# Shaping a minibinder against a DUF1642 protein

The target was a DUF1642 domain-containing protein from Cyanophyceae, the cyanobacteria. Its binding site combined strands, a helical stretch and nearby loops, with many aromatic and acidic side chains.

Target sequence: MNQAEIETALKTAFFECEKAFCPLNDRQKEIILQTLLAPFSRPCDLLENPLDQLTSEQRQALLTFIQSQQEQNLSWKITLLNDWLNNQDSGAVQFIRDEYGMVWINQIQPVHLEKFLAQERQKRLQIGDRLEVCNGLWEWVQEEGPCFPEWFPCVVVGLSQVDDGESTYTSCVVRFETGTEFEIQGVYEWNQSYWRFAPSVS

Starting minibinder, 83 residues: SGPYRRIFFAQIAELKRIQDEALAETSPARKAYLAEQDLIANREIQAFIRSLFQSGDKNDRRLARLFQRILFFVIIDYVRAAR

This is the structural model for those sequences.
Amino acid sequence: MNQAEIETALKTAFFECEKAFCPLNDRQKEIILQTLLAPFSRPCDLLENPLDQLTSEQRQALLTFIQSQQEQNLSWKITLLNDWLNNQDSGAVQFIRDEYGMVWINQIQPVHLEKFLAQERQKRLQIGDRLEVCNGLWEWVQEEGPCFPEWFPCVVVGLSQVDDGESTYTSCVVRFETGTEFEIQGVYEWNQSYWRFAPSVS
Amino acid sequence: SGPYRRIFFAQIAELKRIQDEALAETSPARKAYLAEQDLIANREIQAFIRSLFQSGDKNDRRLARLFQRILFFVIIDYVRAAR
């Protein structure tokens, strides 16, 4: 749809709300218009990523290995190199030596890992976790333009895995202080990151 | 599509009506009733959004993401107003 068609459809929807005697206020209308007309974020995924060459199983094994090394404060590339130099089997990641090699490993940069490590963090949310969610994108539609992000405390009250036939994602339900609940579909994949773990109070 | 947009914005209008009434209400019993009505209306909208995510259609998922963001704003605006 082009911009004019979207605007026409929105005017129809706003009129329907008025017919129901429940009109949206001007601020709400403006935010909705900007949401539906704002959109051409540049695709970051146009960059070649060496991890896209892996199967899901191979990628999972590598990410698990990397996380284990990081938890031990070790360089995963150096650990893998040392295994090769000492003729040691690298276990679940042995396929790297067998199928790809050091040239491929050296092409992997932190930005390539962050995409997939963020997805791995999906498995770390638990019911009862305290989060904050951000209104940053929406805040500057109010009156004067951009403003500082505001973070709202909430608690995870629901988690589920959803398979839509093309991908698997995590659905997360949060509850705000008012008792209002909100379901974030694809909480890890909507990664333009409107949420974070709440800071600990000491 | 047009039918999905009509359904969603009708649901948003009902949610907003409940929220506005709750913000204006002073009776504790009426506030509790309206809080329950808010929960019910909220769950209906989110069930509709969930159905679009699960339809398997790329356009439905795109629309569901936009609806989710609009609902998020409505909820956050209510949370702020209720402080």
């Amino acid at each position: 749809m082009n911009q004019a068609e979207i605007e026409t459809a929105l005017k129809t929807a706003f009129f329907e709300c008025e017919k129901a005697f429940c009109p949206l206020n001007d601020r709400q209308k403006e935010i909705i218009l900007q949401t539906l007309l704002a959109p051409f974020s540049r695709p970051c995924d146009l960059l070649e990523n060496p991890l896209d060459q892996l199967t899901s199983e191979q990628r999972q094994a590598l990410l698990t290995f990397i996380q284990s090394q990081q938890e031990q404060n070790l360089s995963w590339k150096i650990t893998l190199l040392n295994d090769w130099l000492n003729n040691q089997d690298s276990g679940a990641v042995q396929f790297i030596r067998d199928e790809y090699g050091m040239v491929w490993i050296n092409q992997i940069q932190p930005v390539h890992l962050e995409k997939f490590l963020a997805q791995e963090r999906q498995k770390r949310l638990q019911i009862g976790d305290r989060l904050e969610v951000c209104n940053g994108l929406w805040e500057w539609v109010q009156e004067e333009g951009p403003c500082f992000p505001e973070w709202f405390p909430c608690v995870v009250v629901g988690l589920s895995q959803v398979d839509d036939g093309e991908s698997t994602y995590t659905s997360c339900v949060v509850r705000f202080e008012t008792g209002t609940e909100f379901e974030i579909q694809g909480v890890y994949e909507w990664n333009q990151s409107y949420w974070r773990f709440a800071p600990s109070v000491s | 599509s047009g039918p999905y947009r009509r359904i969603f914005f009708a649901q948003i209008a009902e949610l907003k009506r409940i929220q506005d009434e709750a913000l204006a209400e002073t009776s504790p019993a009426r506030k509790a009733y309206l809080a329950e009505q808010d929960l019910i209306a909220n769950r209906e909208i989110q069930a509709f959004i969930r159905s679009l995510f699960q339809s398997g259609d790329k356009n439905d998922r795109r629309l569901a993401r936009l609806f989710q963001r609009i609902l998020f704003f409505v909820i956050i605006d209510y949370v702020r107003a209720a402080r």

The binder's helix 2 lay along target residues T180 to Q185, while helix 3 covered the target's aromatic W138, F152, F176 and F182. Every structure and every verdict on binding here came from computation, not measurement.

## 1. K16R and F73R

Binder residue K16, on helix 1, had no steady contact with the target, while F73, on helix 3, leaned on target W138. The pair seemed to leave predicted affinity where it was, and the starting design remained the baseline. Neither arginine settled against the target, suggesting that the ring at position 73 was dispensable.

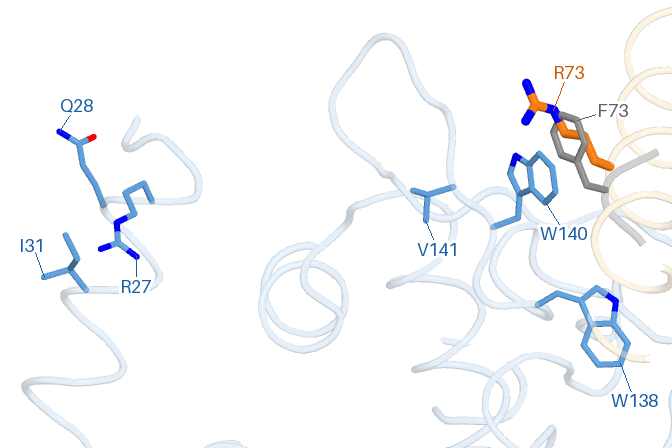
F73R near target W138, W140 and V141, with the old side chain gray, the new one orange and target residues blue. Each close-up shows one of several predicted models, with close polar atoms joined by dashes; the discussion ignores those that don't recur across predictions.

## 2. R50Y and Q54W

On helix 2, R50 formed a salt bridge with target E183, and Q54 rested against target V162. The binder bearing both aromatic replacements was predicted to stick less well than the baseline. It could not be placed reliably; lost charge pairing or added bulk may have been responsible.

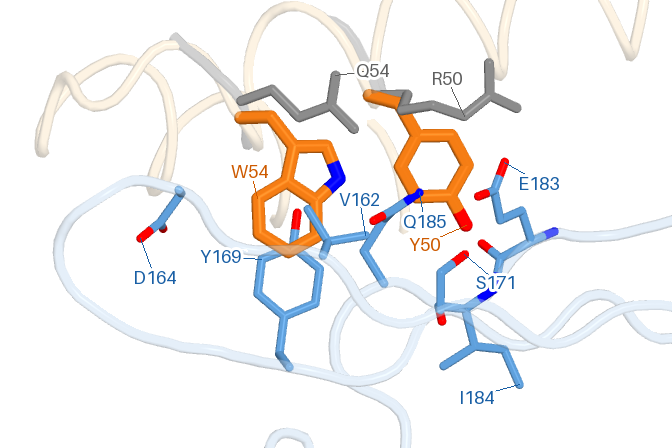
R50Y and Q54W laid onto the earlier design's pose, near target V162, Y169 and E183.

## 3. F9Y

F9, on helix 1, made no lasting contact with the target. When modeled, tyrosine appeared to leave binding unaffected, so the baseline stood. Y9 also stayed out of the interface, which probably gave its added hydroxyl little to do.

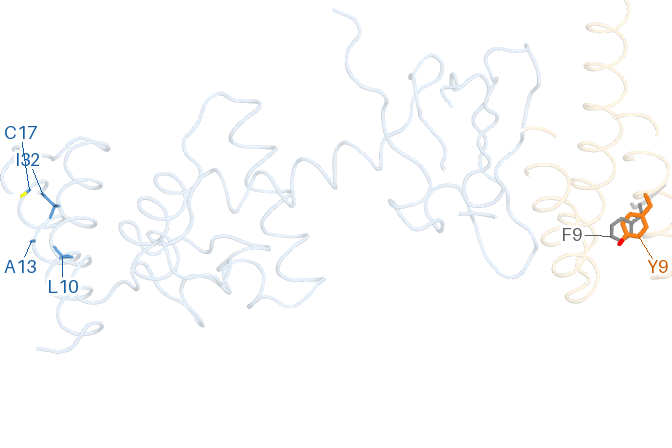
F9Y, with target L10, A13, C17 and I32.

## 4. R80F

Late in helix 3, R80 paired with target E150 and lay against target F152. With phenylalanine there, the binder's hold was predicted to loosen. No dependable pose emerged, but a ring could not have replaced the salt bridge, however well it suited an aromatic neighbor.

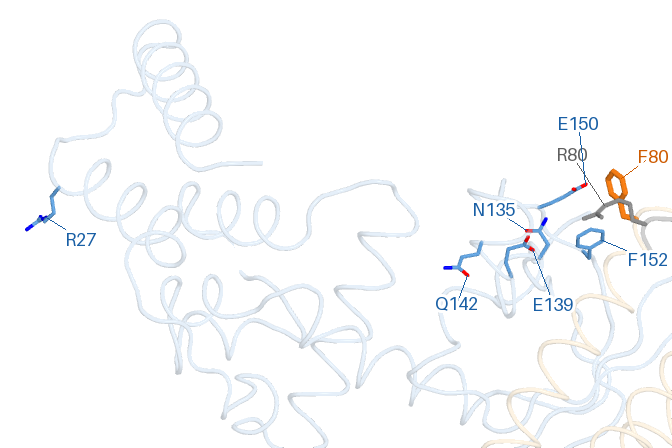
R80F near target E150 and F152.

## 5. L39H and Q46K

On helix 2, L39 grazed target E181. Q46 hydrogen-bonded to the target backbone at E181 and E183 and nestled against F182 and E183. Per the model, these mutations probably lowered affinity. The mutant's placement was uncertain. Lysine cannot both donate and accept hydrogen bonds as an amide does, a plausible cost, though H39 may have contributed.

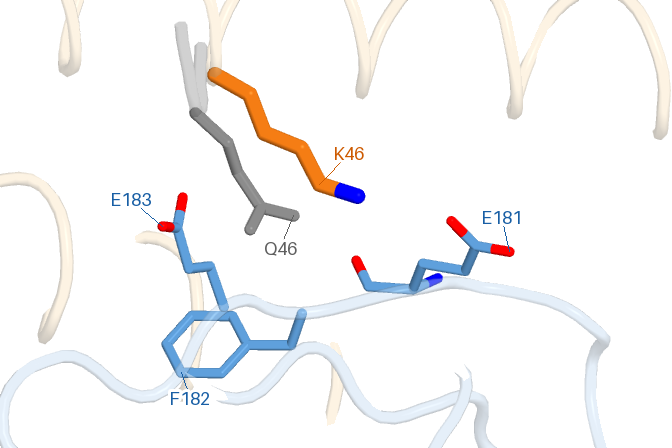
Q46K beside target E181, F182 and E183.

## 6. F72V

F72, on helix 3, sat among target V133, C134, W138 and F182. Valine seemed to leave predicted affinity lower. There was no trustworthy pose to inspect, but its short, branched side chain probably could not fill this hydrophobic pocket.

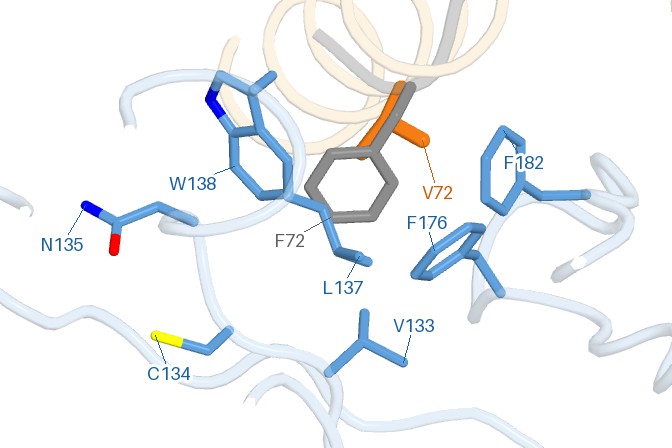
F72V among target V133, C134, W138 and F182.

## 7. R50L and R69D

R50 supplied the bridge to target E183, while R69, on helix 3, lay against target W138. The double mutant was predicted to stick worse than the baseline, and its contacts were unresolved. Removing two positive charges and adding a negative one probably suited this acidic site poorly.

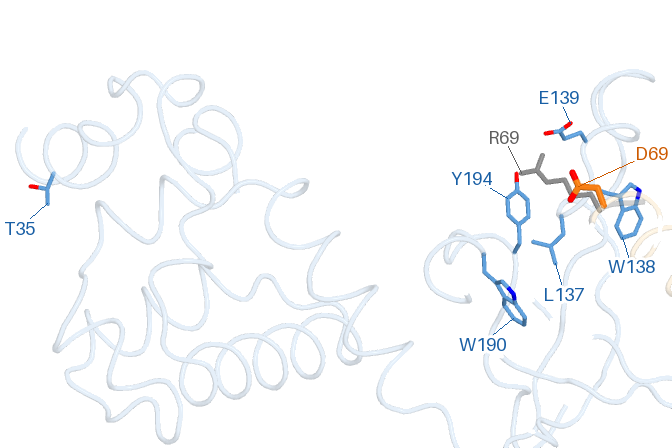
R69D near target L137, W138 and E139.

## 8. R50I

This mutant changed only R50, the partner of target E183. Modeled alone, isoleucine appeared to impair binding, and no clear pose emerged. Every mutant lacking R50 had fared worse, consistent with a need for its reach and positive charge.

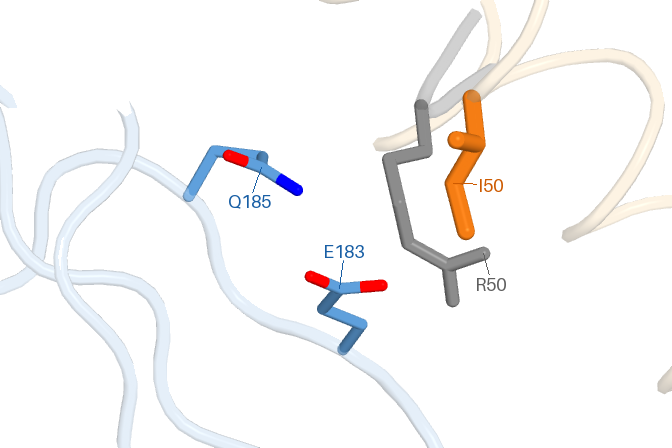
R50I near target E183 and Q185.

## 9. N42S

N42, on helix 2, hydrogen-bonded to the backbone of target E181. With serine present, the computed hold tightened, and this mutant became the baseline.

S42 only brushed target T180 and E181. Elsewhere, binder D38 settled against T180 and binder R43 gained a salt bridge to E181, although R43 also approached the like-charged target R175 and binder Q54 lost touch with target V162. A smaller residue may have let this part of the helix seat more closely.

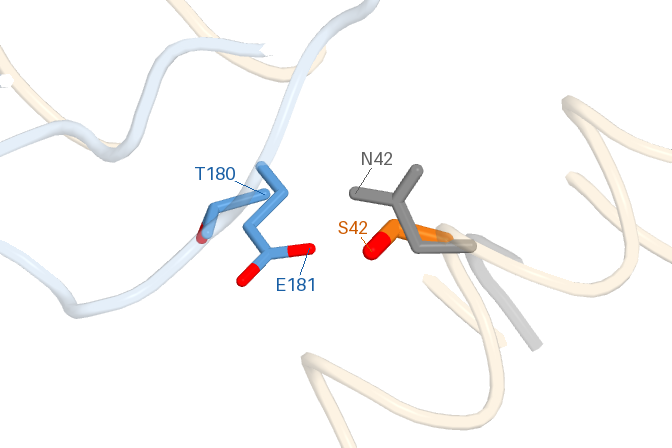
N42S beside target T180 and E181.

## 10. F73A

F73 still rested on target W138. Per the model, trimming it to alanine probably did not alter affinity, and the mutation was not kept. The W138 contact vanished, as did a salt bridge from binder R61 to target E166, suggesting that neither contributed much here.

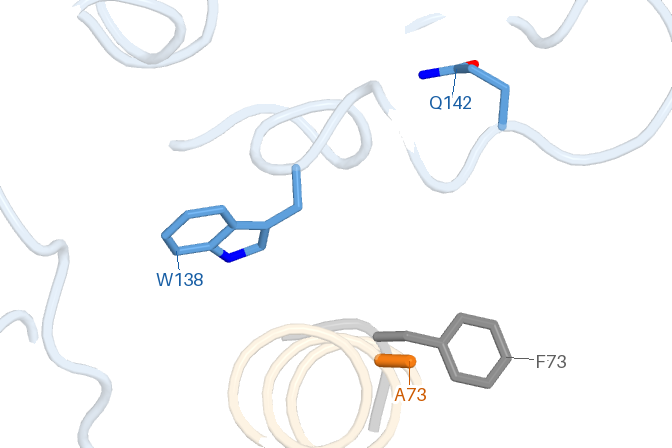
F73A near target W138 and Q142.

## 11. Q68S

In this baseline, Q68 on helix 3 touched target F182 and hydrogen-bonded to the backbone of target E183. Serine seemed to raise predicted affinity, and it joined N42S in the baseline. S68 merely skimmed F182 and no new interactions appeared, so the contacts did not explain the gain.

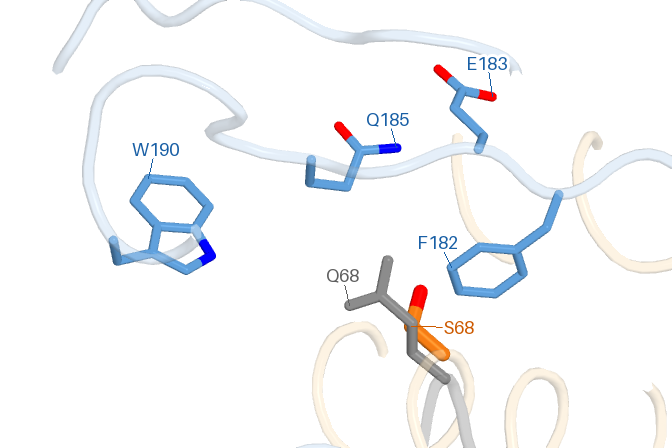
Q68S near target F182, E183 and Q185.

## 12. R69V

R69 lay against the ring of target W138. The binder bearing valine was predicted to stick less well than the baseline. V69 touched target W140 instead, and binder F72 picked up target C134. Arginine's long, cationic side chain can lie favorably across tryptophan, which may explain why both mutants that replaced it fell behind.

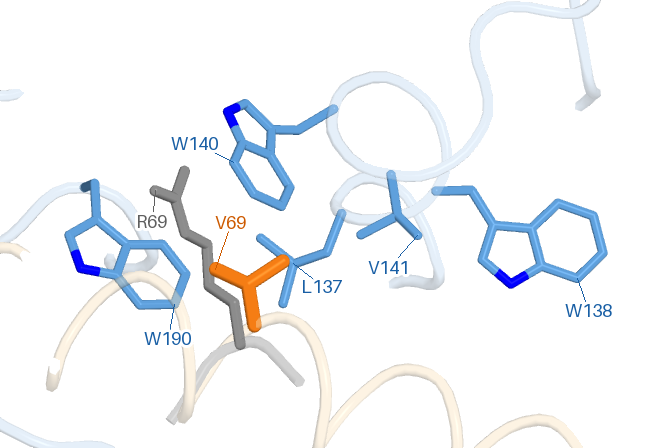
R69V near target W138, W140 and V141.

## 13. Q46N and F73R

Q46 held the target backbone at E181 and E183, and F73 touched target W138. Modeled together, these mutations appeared to enhance binding greatly, and both entered the baseline.

N46 kept glutamine's contacts with a side chain one carbon shorter, and R73 lay against W138. Binder S42 gained a hydrogen bond to the E181 backbone, binder R43 pressed against E181, and binder R50 reached target S160. The shorter amide may have drawn helix 2 closer. F73R had made little difference alongside K16R, but that was in another background, so neither mutation could take sole credit.

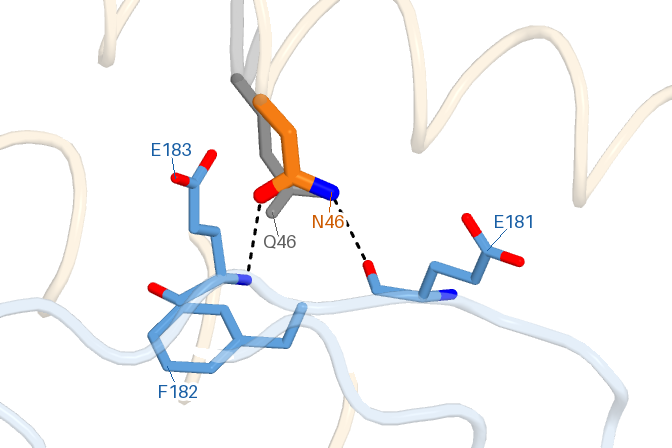
Q46N beside target E181, F182 and E183.

## 14. F72L

F72 was now surrounded by target V133, N135, L137, W138 and F182. Leucine seemed to leave computed affinity lower. It still occupied the pocket and reached target F176, while binder I76 traded F176 for target N135. Together with the valine result, this suggested that the pocket preferred a large, flat ring to a smaller aliphatic group.

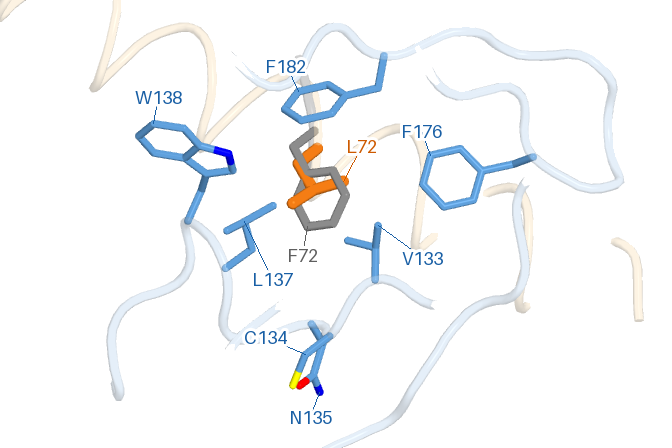
F72L among target V133, L137, W138, F176 and F182.

## 15. S68A

S68 made only glancing contact with target F182. With alanine in its place, the binder's grip was expected to hold steady, and the baseline kept serine. A68 rested against F182. The hydroxyl was apparently unnecessary, so small size may have been what counted.

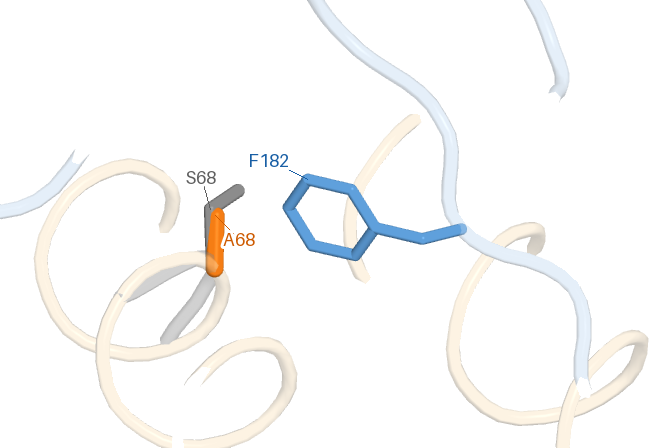
S68A beside target F182.

## 16. L39Y and R43E

On helix 2, L39 and R43 both touched target E181, with R43 forming a salt bridge despite the nearby target R175. Per the model, the pair probably lowered affinity sharply.

Y39 maintained its contact, but E43 put a negative charge beside E181. Binder R50 lost hydrogen bonds to target S160 and S171, and binder R61 no longer leaned on target D164. Charge repulsion was the likeliest cause, although tyrosine's effect was not isolated.

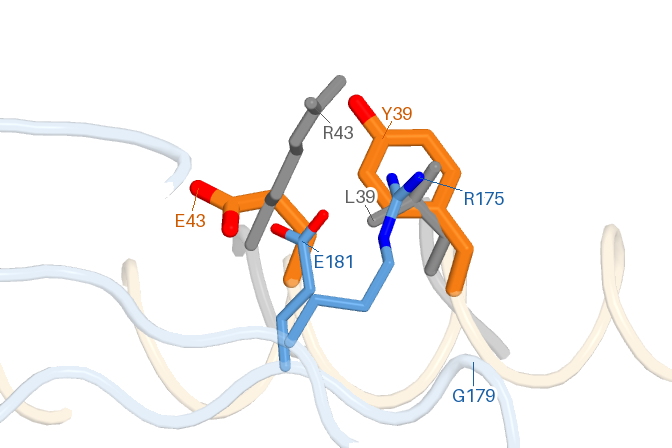
R43E and L39Y near target R175, G179 and E181.

## 17. D38E and N59E

D38, on helix 2, hydrogen-bonded to both the side chain and backbone of target T180. N59, on helix 3, had no stable target partner. The mutations seemed to leave predicted affinity lower and were not kept. E38 retained the side-chain bond but lost the backbone one, while E59 stayed clear. Glutamate may have been too long at 38, or the extra negative charge at 59 unfavorable.

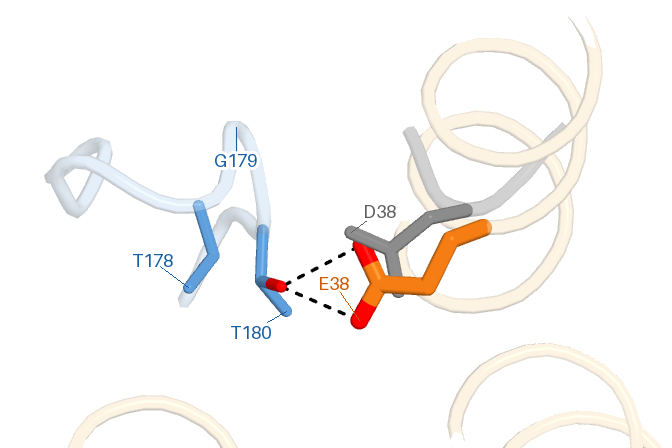
D38E near target T178, G179 and T180.

## What this target wants from a binder

The best design was mutant 13, carrying N42S, Q46N, Q68S and F73R. It had a confidently modeled interface and was predicted to bind far better than the start.

Final sequence: SGPYRRIFFAQIAELKRIQDEALAETSPARKAYLAEQDLIASREINAFIRSLFQSGDKNDRRLARLFSRILFRVIIDYVRAAR

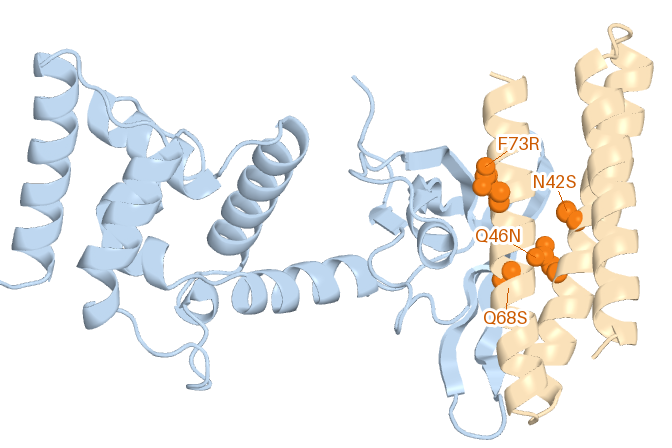
The final complex, with the target pale blue, the binder pale orange and side chains that differ from the start as orange spheres.

Along helix 2, the predictions favored short polar side chains facing the target backbone: serine at 42 and, on evidence from paired mutations, aspartate at 38 and asparagine at 46. They also favored arginine at 50, and probably at 43, to pair with target E183 and E181.

Along helix 3, they favored phenylalanine in the pocket at 72, a small residue at 68, and arginines at 69 and 80, beside target W138 and E150 respectively. Binder L71, I75, I76 and V79 covered the aromatic surface but were never varied. Positions 9, 16 and 73 tolerated the replacements tried.

The predictions argued against shrinking F72, replacing R50, R69 or R80 with hydrophobic residues, or setting an acid beside target E181. The preferred binder filled the hydrophobic pocket, met the backbone with compact polar groups and answered the target's acids with arginine.